Our target was an ArsR family transcriptional regulator from a Thermoproteota archaeon: MNTLEKLIASTARIKILKILSKQPDMRMKDFLRKFGGKSSEAYRNLARFEKAGVITTEYGWDGNRKTRTVHLMVDRYRTQVLLRVIKILAEAENDEETLPEAKVFRR

Our starting binder was a nanobody: EVQLVESGGGLVQTGGSLRLSCTASGSISSFALLGWYRQVPGTQYELVAGIYGEYLILYEDSVKGRFTISRDNAKNTLYLQMNSLKPEDTGMYYCAGVRSGRRTLSWGQGTQVTVSS

A model of the two together, with the target as the first chain:
């Protein structure tokens, strides 16, 4: 499997992409609350995304206190590809939709 | 560095429609993400609709089919057409985005949408 296939081969990593697609810039503690599982699992999976250039973590400031922040690299092509894959998978869960007739004929 | 200014909010009855507009002081084509967020009191902001890159559009599930996001690069304006409005759509709506090469959201000032029964 290539790098992008491996990134979406985990329900935890798909959950991370869903969270950050809705809020691409958040404090680490807010991210961990939304993720819900063990912090070690979250950090391990964030590191995989960071190695792939899809996510970055860095320090930010809240007044004079450093806070750690998580960012989805929305300007990277591979990030936009991953978001499109998740959107398509979510659309496929909707049994009430059918393919438009024009798309079927162009295949 | 780029200012986003919303307009078009107001009071509308259940089942009504509103069109929100957001103008940018710089080119909206420079945003890798540009979209609409709303704040429910006592909670974090939630994405209503966003455009990623040129064509990828994501909607929050509760607005899908009722709301339409679009942009006009020539007018430097992002739109949110809101149809079939419900009281639960009431909130402050923000235009927000991430410019290419940046990592943080730039936010507008917000425009109030109030849906009465």
């Amino acid at each position: 499997m290539n790098t992008l296939e491996k990134l979406i081969a985990s329900t935890a990593r798909i959950k991370i992409l869903k969270i950050l697609s809705k809020q691409p810039d958040m404090r680490m503690k807010d991210f961990l609350r939304k993720f819900g599982g063990k912090s070690s699992e979250a950090y391990r999976n964030l590191a995989r995304f960071e190695k792939a250039g899809v996510i970055t973590t860095e320090y930010g400031w809240d007044g004079n206190r450093k806070t750690r922040t998580v960012h989805l690299m929305v300007d990277r092509y591979r990030t936009q590809v991953l978001l499109r894959v998740i959107k398509i998978l979510a659309e496929a869960e909707n049994d009430e939709e059918t393919l438009p007739e024009a798309k079927v004929f162009r295949r | 560095e780029v200012q986003l200014v919303e307009s078009g909010g107001g009071l509308v009855q259940t089942g009504g429609s509103l069109r929100l507009s957001c103008t940018a002081s710089g080119s909206i084509s420079s945003f890798a993400l540009l979209g609409w967020y709303r704040q429910v009191p006592g909670t974090q902001y939630e994405l209503v609709a966003g455009i990623y890159g040129e064509y990828l559009i994501l909607y929050e599930d509760s607005v899908k089919g009722r709301f339409t996001i679009s942009r006009d690069n020539a007018k430097n304006t992002l739109y949110l057409q809101m149809n079939s409005l419900k009281p639960e759509d009431t909130g402050m709506y923000y235009c927000a985005g991430v410019r290419s090469g940046r990592r943080t959201l730039s936010w507008g000032q917000g425009t109030q949408v109030t849906v009465s029964s």

All structures and binding effects here were predicted by computer, and none was measured in a laboratory. Residues are numbered sequentially along each chain, without an antibody numbering scheme.

The site brought together several stretches of the target: a helix end and its continuation at S21 to D25, strand residues T56 and E58, a strand and loop at H71 to D75, and a helix bearing L83, R84 and K87. The nanobody's CDR2 lay against that last helix, CDR1 met target P24, V74 and D75, and CDR3 reached across to the strands. Each round made substitutions in the best binder so far, which we will call the reference.

## Round 1

We began with A32G in CDR1, where alanine rested against target V74 and D75. The modelled interaction got weaker, so the starting design remained the reference. Glycine only grazed target V74 and Q80, suggesting that the methyl group had supplied useful packing.

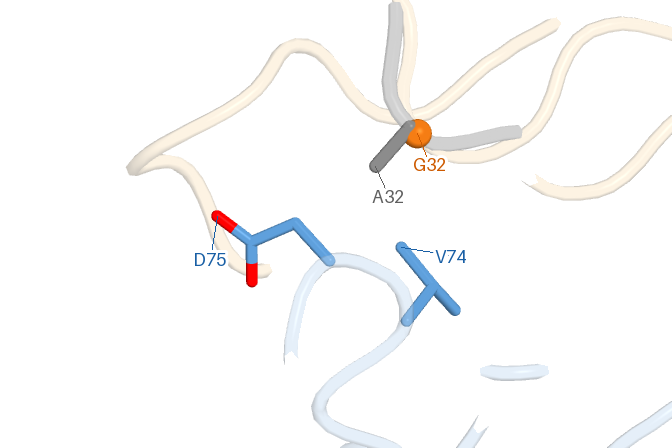
Binder A32G is shown with the old side chain in gray, the new residue in orange, and target V74 and D75 in blue. In every panel, a dashed line is a polar contact in that particular model; some don't hold up in repeat predictions, and the text doesn't count them.

## Round 2

Next came Y52W, G53Q, V98F and T104N. Binder Y52 hydrogen-bonded to the backbone of target S21 and leaned on L83, while binder G53 brushed target Q80. In CDR3, V98 and T104 met target V74 and D25, respectively.

The calculation strongly disfavored the set, and gave no reliable placement for the binder. Several larger side chains may have crowded the interface, but none could be singled out.

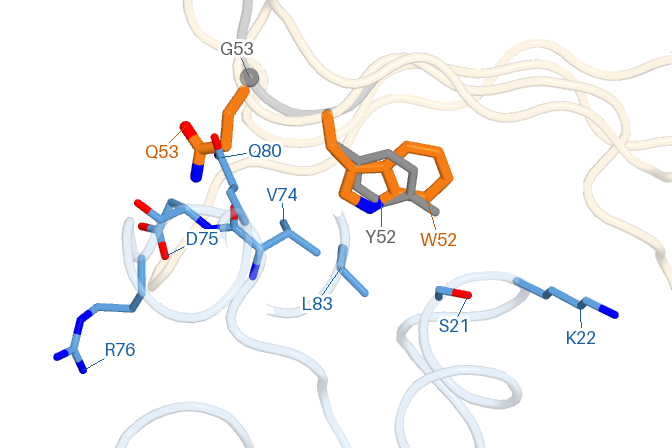
Y52W and G53Q are overlaid on the reference pose near target S21, Q80 and L83.

## Round 3

V98F was then tried alone, replacing the valine that touched target V74. The modelled interaction became much weaker. With no dependable pose, we could only infer that an aromatic ring was too bulky, or poorly shaped, for this spot.

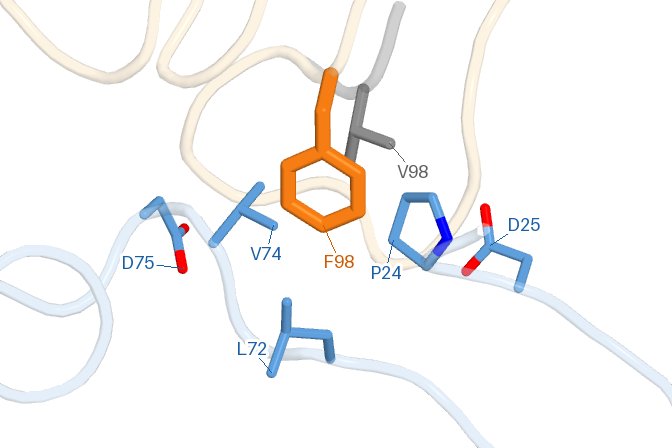
V98F is shown with target P24, L72 and V74.

## Round 4

A32V enlarged the alanine beside target V74 and D75, and I57E changed a CDR2 residue whose backbone hydrogen-bonded to target K87. This pair was disfavored by the calculation.

Both positions kept their contacts, and binder Y52 and L56 even gained packing against target S21 and K87, respectively. The contacts did not explain the decline.

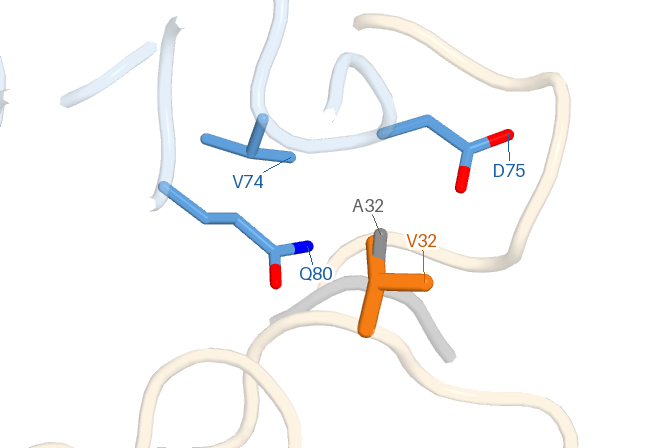
A32V appears beside target V74, D75 and Q80.

## Round 5

This round combined A32G, Y55D, V98I and R103K. Binder A32 touched target V74 and D75, binder V98 also met V74, and Y55 in CDR2 had no lasting partner. R103 in CDR3 lay along target T56, H71 and M73, with a salt bridge to E58 and a backbone hydrogen bond to H71.

The modelled interaction got stronger, and all four substitutions entered the reference. The new D55 formed a salt bridge with target R84, and the longer I98 reached target P24 as well as V74. K103 preserved arginine's contacts and also packed against target E58, while binder G32 made only glancing contact. Framework Y45 gained a backbone hydrogen bond to target Q23.

Charge pairing and fuller hydrophobic packing were plausible reasons, though neither was isolated. Since A32G had hurt on its own, it may simply have been carried along.

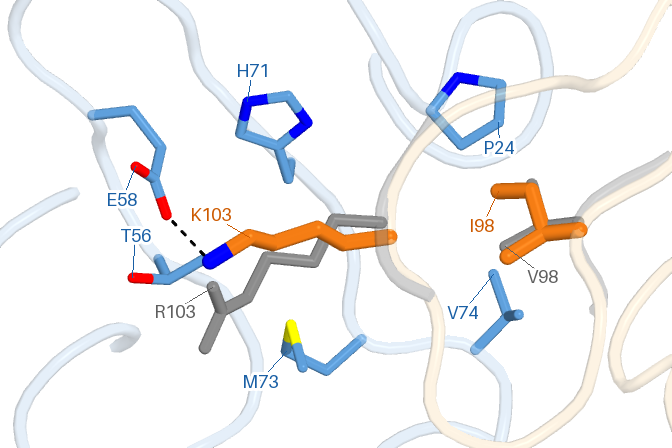
R103K and V98I are shown with target P24, E58, H71 and V74.

## Round 6

Y52S and L56A shortened two CDR2 side chains. The tyrosine hydrogen-bonded to target S21 and touched V74 and L83, and the leucine rested on target L83 and R84. The calculation heavily disfavored the pair, leaving the pose uncertain. Small side chains probably could not cover this hydrophobic patch.

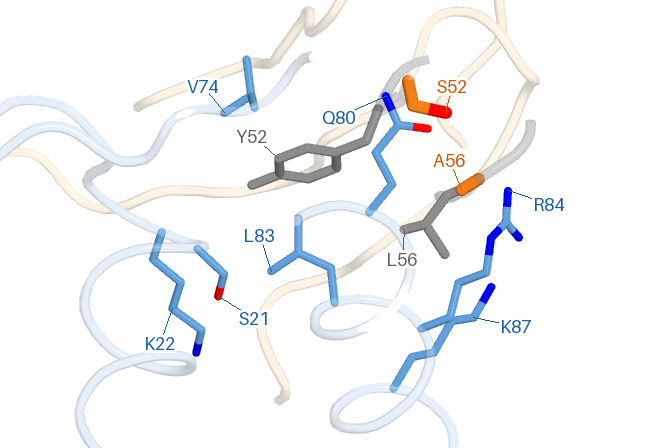
Y52S and L56A are overlaid on the reference pose near target S21, L83 and R84.

## Round 7

In CDR3, R99E replaced a residue without a steady partner, and S100Y replaced one that skimmed target D75. The calculation favored this pair, which became part of the reference.

Y100 now packed against target D75, whereas E99 still had no stable contact. Elsewhere, binder Y52 gained target L72, and binder L33 lost a contact with target V74. The broad ring may have added useful surface, although the charge reversal could also have contributed.

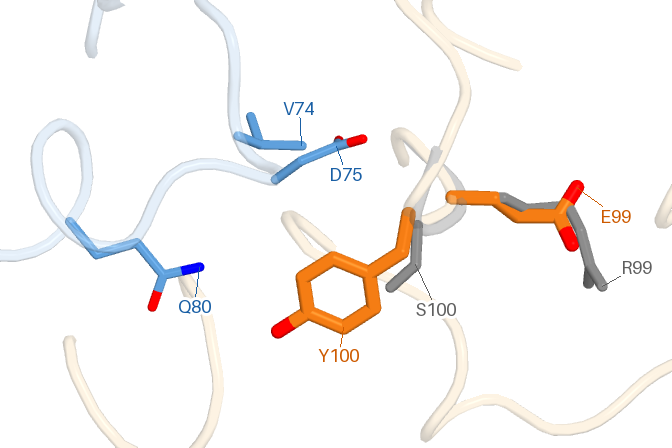
S100Y and R99E appear with target V74, D75 and Q80.

## Round 8

G32A restored alanine where glycine grazed target V74 and Q80, and D55G replaced the aspartate paired with target R84. The result was a much weaker modelled interaction.

Alanine regained its packing on target V74 and D75, but G55 had no steady partner. Binder Y52 also lost target L72, and binder K103 lost target T56. Because alanine had beaten glycine in round 1, suspicion fell on D55G, which removed a salt bridge and may have loosened the loop.

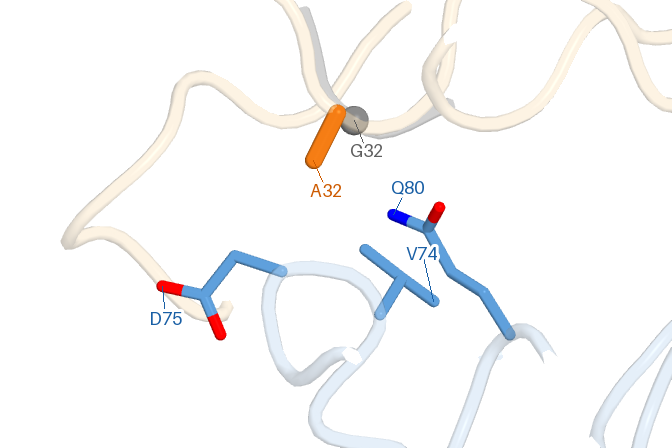
G32A is shown beside target V74, D75 and Q80.

## Round 9

Y52M, L56D, K103Q and L105N came together. The tyrosine sat among target S21, L72, V74 and L83, and binder L56 lay along target L83, R84 and K87. The lysine paired with target E58, and binder L105 touched target P24 and D25.

The set was strongly disfavored by the calculation, and no trustworthy pose emerged. Giving up a ring, a positive charge and two leucines probably removed too much at once.

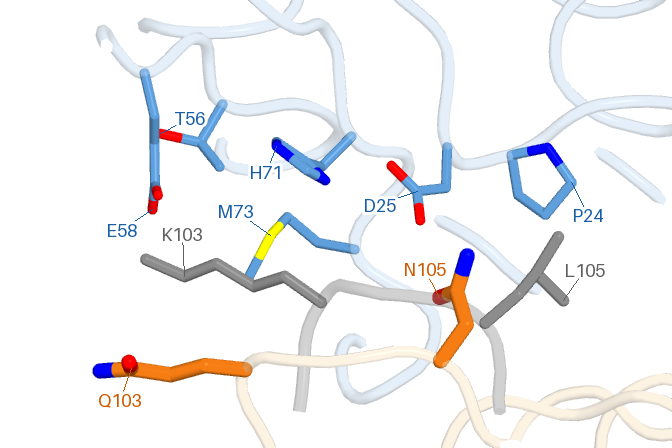
K103Q and L105N are overlaid on the reference pose near target P24, D25, E58 and H71.

## Round 10

Here the substitutions were G32A, L33F, K103P and T104R. The glycine brushed target V74 and Q80, the leucine met target P24, and the threonine met target D25. The lysine held its salt bridge to target E58 and its backbone hydrogen bond to H71.

The modelled interaction weakened sharply, and the new contacts could not be assigned. Proline was a reasonable suspect, since it has neither a charge nor a backbone NH, but it was not tested alone.

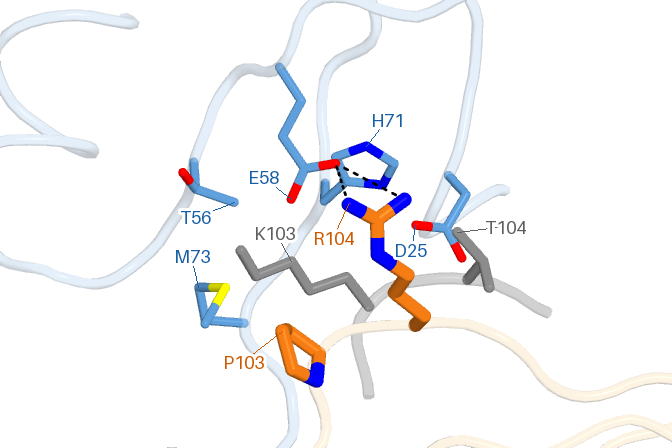
K103P and T104R appear with target D25, E58 and H71.

## Round 11

Y52R and Y100I exchanged two tyrosines, the first nestled among target S21, L72, V74 and L83, the second against target D75. The calculation disfavored this by a wide margin and offered no convincing pose. Putting arginine's charge among largely hydrophobic neighbors may have been costly, as may losing either ring.

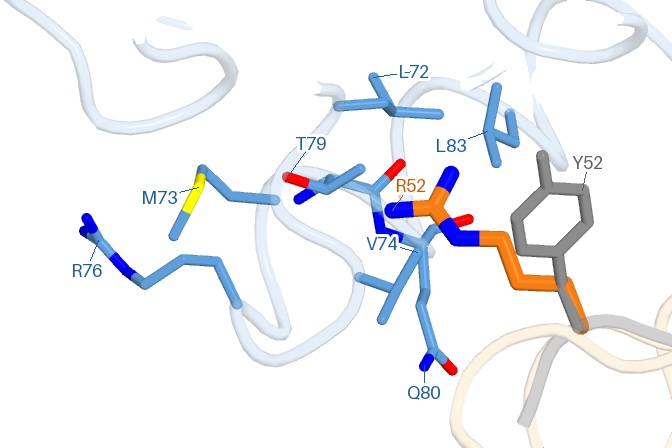
Y52R is overlaid on the reference pose near target L72, V74 and L83.

## Round 12

L33F now came alone, at the CDR1 position touching target P24. The modelled interaction grew stronger, and phenylalanine was carried forward.

F33 still rested on target P24, and binder L58 gained contact with target S21. Aromatic faces often pack well against proline rings, which could explain the gain. The loss in round 10 therefore probably came from the accompanying substitutions, or from the combination.

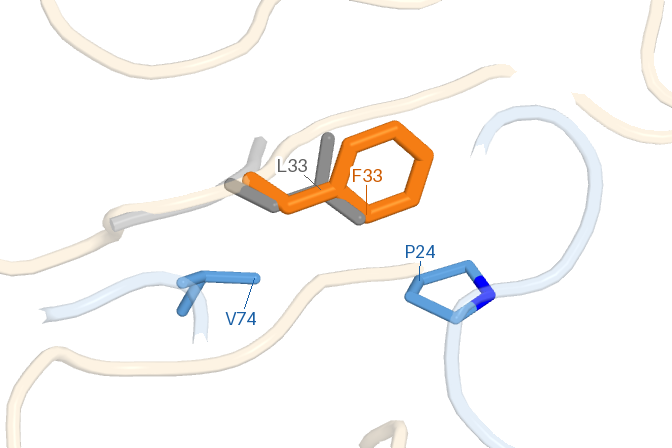
L33F is shown with target P24 and V74.

## Round 13

The next set was Y52L, G53K, I98V and Y100D. Binder Y52 bridged target S21 and the hydrophobic patch, and binder G53 skimmed target Q80. In CDR3, I98 covered target P24 and V74, and Y100 met target D75.

This variant was heavily disfavored by the calculation and could not be placed reliably. Lost packing was one possible cause, and repulsion between the new aspartate and target D75 was another.

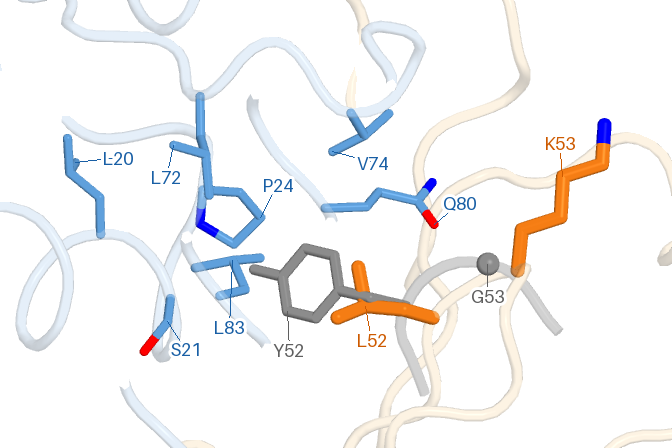
Y52L and G53K are overlaid on the reference pose near target S21, V74, Q80 and L83.

## Round 14

L58V shortened a CDR2 leucine touching target S21 and K87, while G101E replaced a CDR3 glycine whose backbone hydrogen-bonded to target D75. Together they weakened the modelled interaction.

V58 had no lasting contact, E101 only brushed target D75, and binder L56 lost target K87. Valine was probably too short, and glutamate may have disturbed the loop or been repelled by the aspartate.

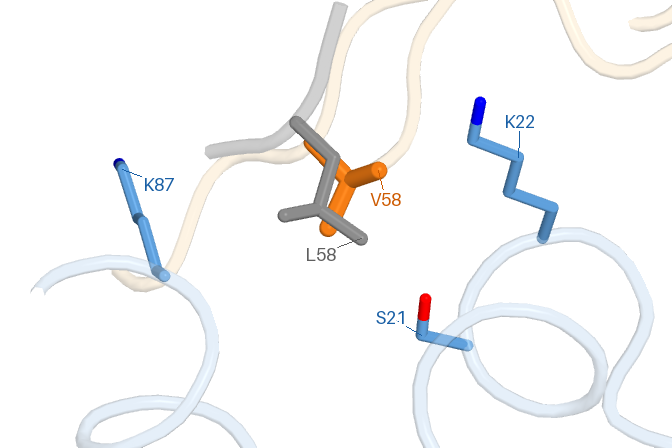
L58V appears beside target S21, K22 and K87.

## Round 15

F33L, E54A, D55G and R102Q followed. The phenylalanine lay on target P24 and the aspartate paired with target R84, while binder E54 and R102 had no steady partners. The modelled interaction got far weaker, with no settled pose. That fitted earlier rounds, since F33L undid a gain and D55G had already accompanied a large loss.

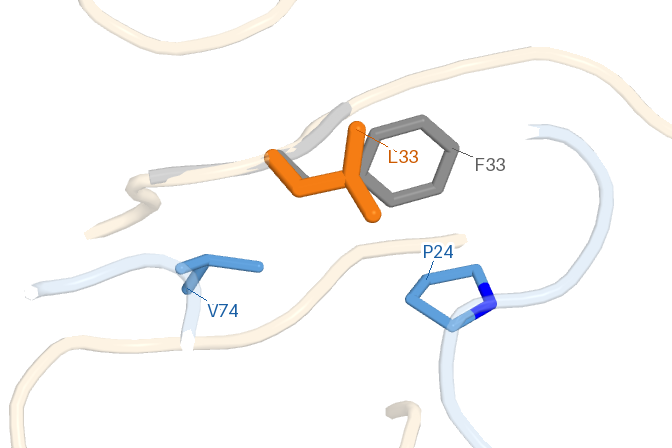
F33L is overlaid on the reference pose near target P24 and V74.

## Round 16

D55N neutralized the partner of target R84, and I98K put a charge where isoleucine touched target P24 and V74. The calculation strongly disfavored the pair.

N55 made a hydrogen bond to target R84 in place of the salt bridge. K98 kept the packing and added hydrogen bonds to the backbone of target P24 and L72. Binder L105 gained target P24, while binder K103 lost target M73. The new bonds may not have repaid the cost of losing an ion pair and drawing lysine out of water.

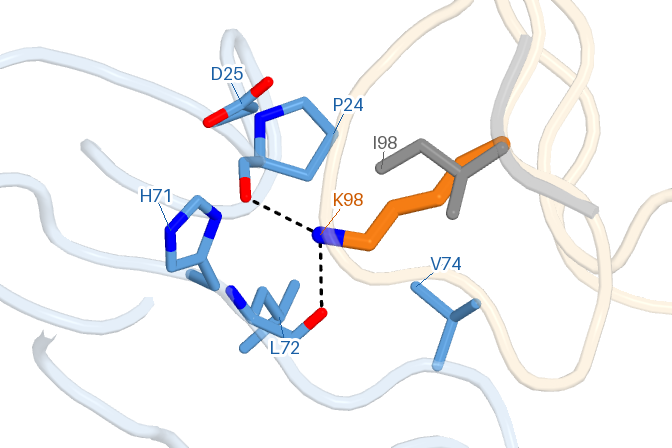
I98K is shown with target P24, L72 and V74.

## Round 17

F33Y added a hydroxyl to the ring on target P24, and E54R reversed a CDR2 charge with no steady partner. The modelled interaction was essentially unchanged, and the reference stayed as it was. Y33 still met target P24, and R54 found no lasting contact. Both substitutions seemed tolerated, though opposing effects could have cancelled.

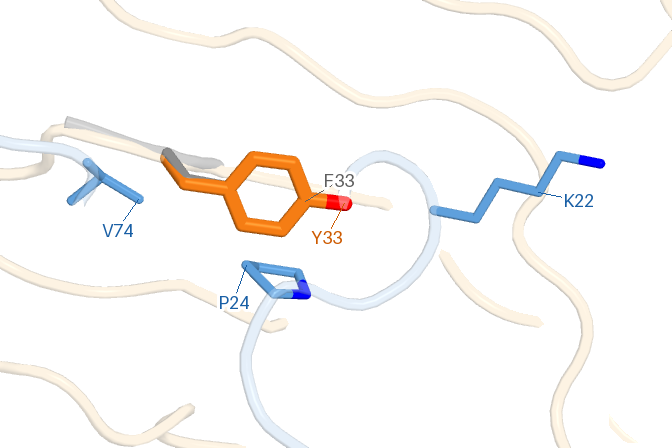
F33Y appears with target K22, P24 and V74.

## Round 18

D55Y, L58T, Y100L and K103Y were made together. The aspartate and lysine formed salt bridges with target R84 and E58, respectively. The leucine touched target S21 and K87, and the tyrosine touched target D75.

A far weaker modelled interaction followed, without a credible pose. Removing both salt bridges was a likely contributor, but could not be separated from the changes in packing.

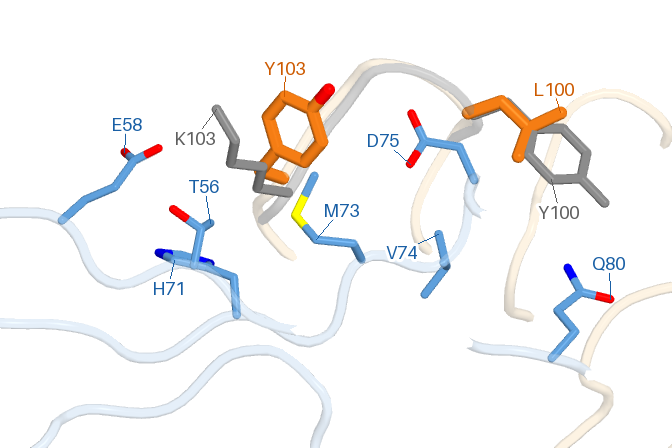
K103Y and Y100L are overlaid on the reference pose near target E58, H71 and D75.

## Round 19

Y52R returned, this time with I57V. The tyrosine contacted target S21, L72, V74 and L83, and the isoleucine's backbone hydrogen-bonded to target K87. The pair was strongly disfavored by the calculation, and its placement was unresolved. Since valine could make the same backbone bond, arginine was the likelier cause, consistent with round 11.

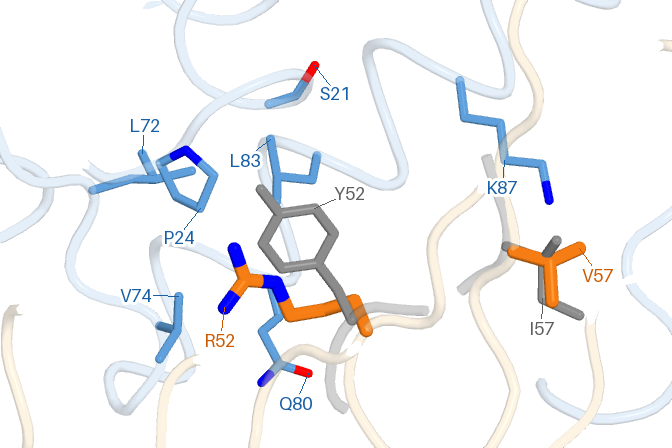
Y52R and I57V are overlaid on the reference pose near target S21, V74, L83 and K87.

## The resulting design

The best design was the reference from round 12: EVQLVESGGGLVQTGGSLRLSCTASGSISSFGFLGWYRQVPGTQYELVAGIYGEDLILYEDSVKGRFTISRDNAKNTLYLQMNSLKPEDTGMYYCAGIEYGRKTLSWGQGTQVTVSS

It carried A32G, L33F, Y55D, V98I, R99E, S100Y and R103K. Its interface was predicted with confidence, and its modelled interaction was much stronger than that of the starting nanobody.

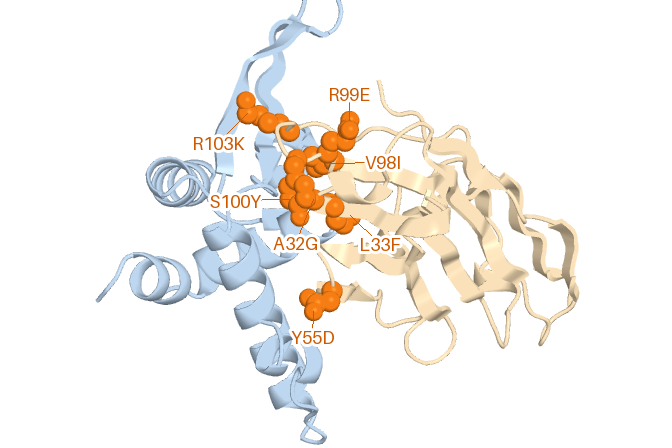
The whole final complex is shown with the target in pale blue, the binder in pale orange, and side chains that differ from the start as orange spheres.

So what did this target want from a binder? At the center, the predictions favored aromatic and hydrophobic packing: phenylalanine, or probably tyrosine, at binder position 33 against target P24, and a branched aliphatic residue such as I98 against target P24 and V74. They also favored keeping binder Y52, which joined a hydrogen bond to target S21 with packing on L72, V74 and L83. Every variant that replaced it fared much worse, although it was never changed alone.

On either side, the favored designs paired opposite charges, with binder D55 facing target R84 and a long, positive side chain at binder position 103 facing target E58. They kept binder L56 and L58 along the target's helices, and binder Y100 and G101 against target D75. Hydrogen bonds from the backbone of binder I57, K103 and L105 added support, as did framework Y37 and L47 at target K22.

The predictions argued most directly against phenylalanine at binder position 98, and glycine at 32 was disfavored alone despite surviving in the final design. With less certainty, because the substitutions came in groups, they argued against charges at binder positions 52 and 98, shorter side chains at 56 and 58, acids beside target D75, and the loss of either salt bridge.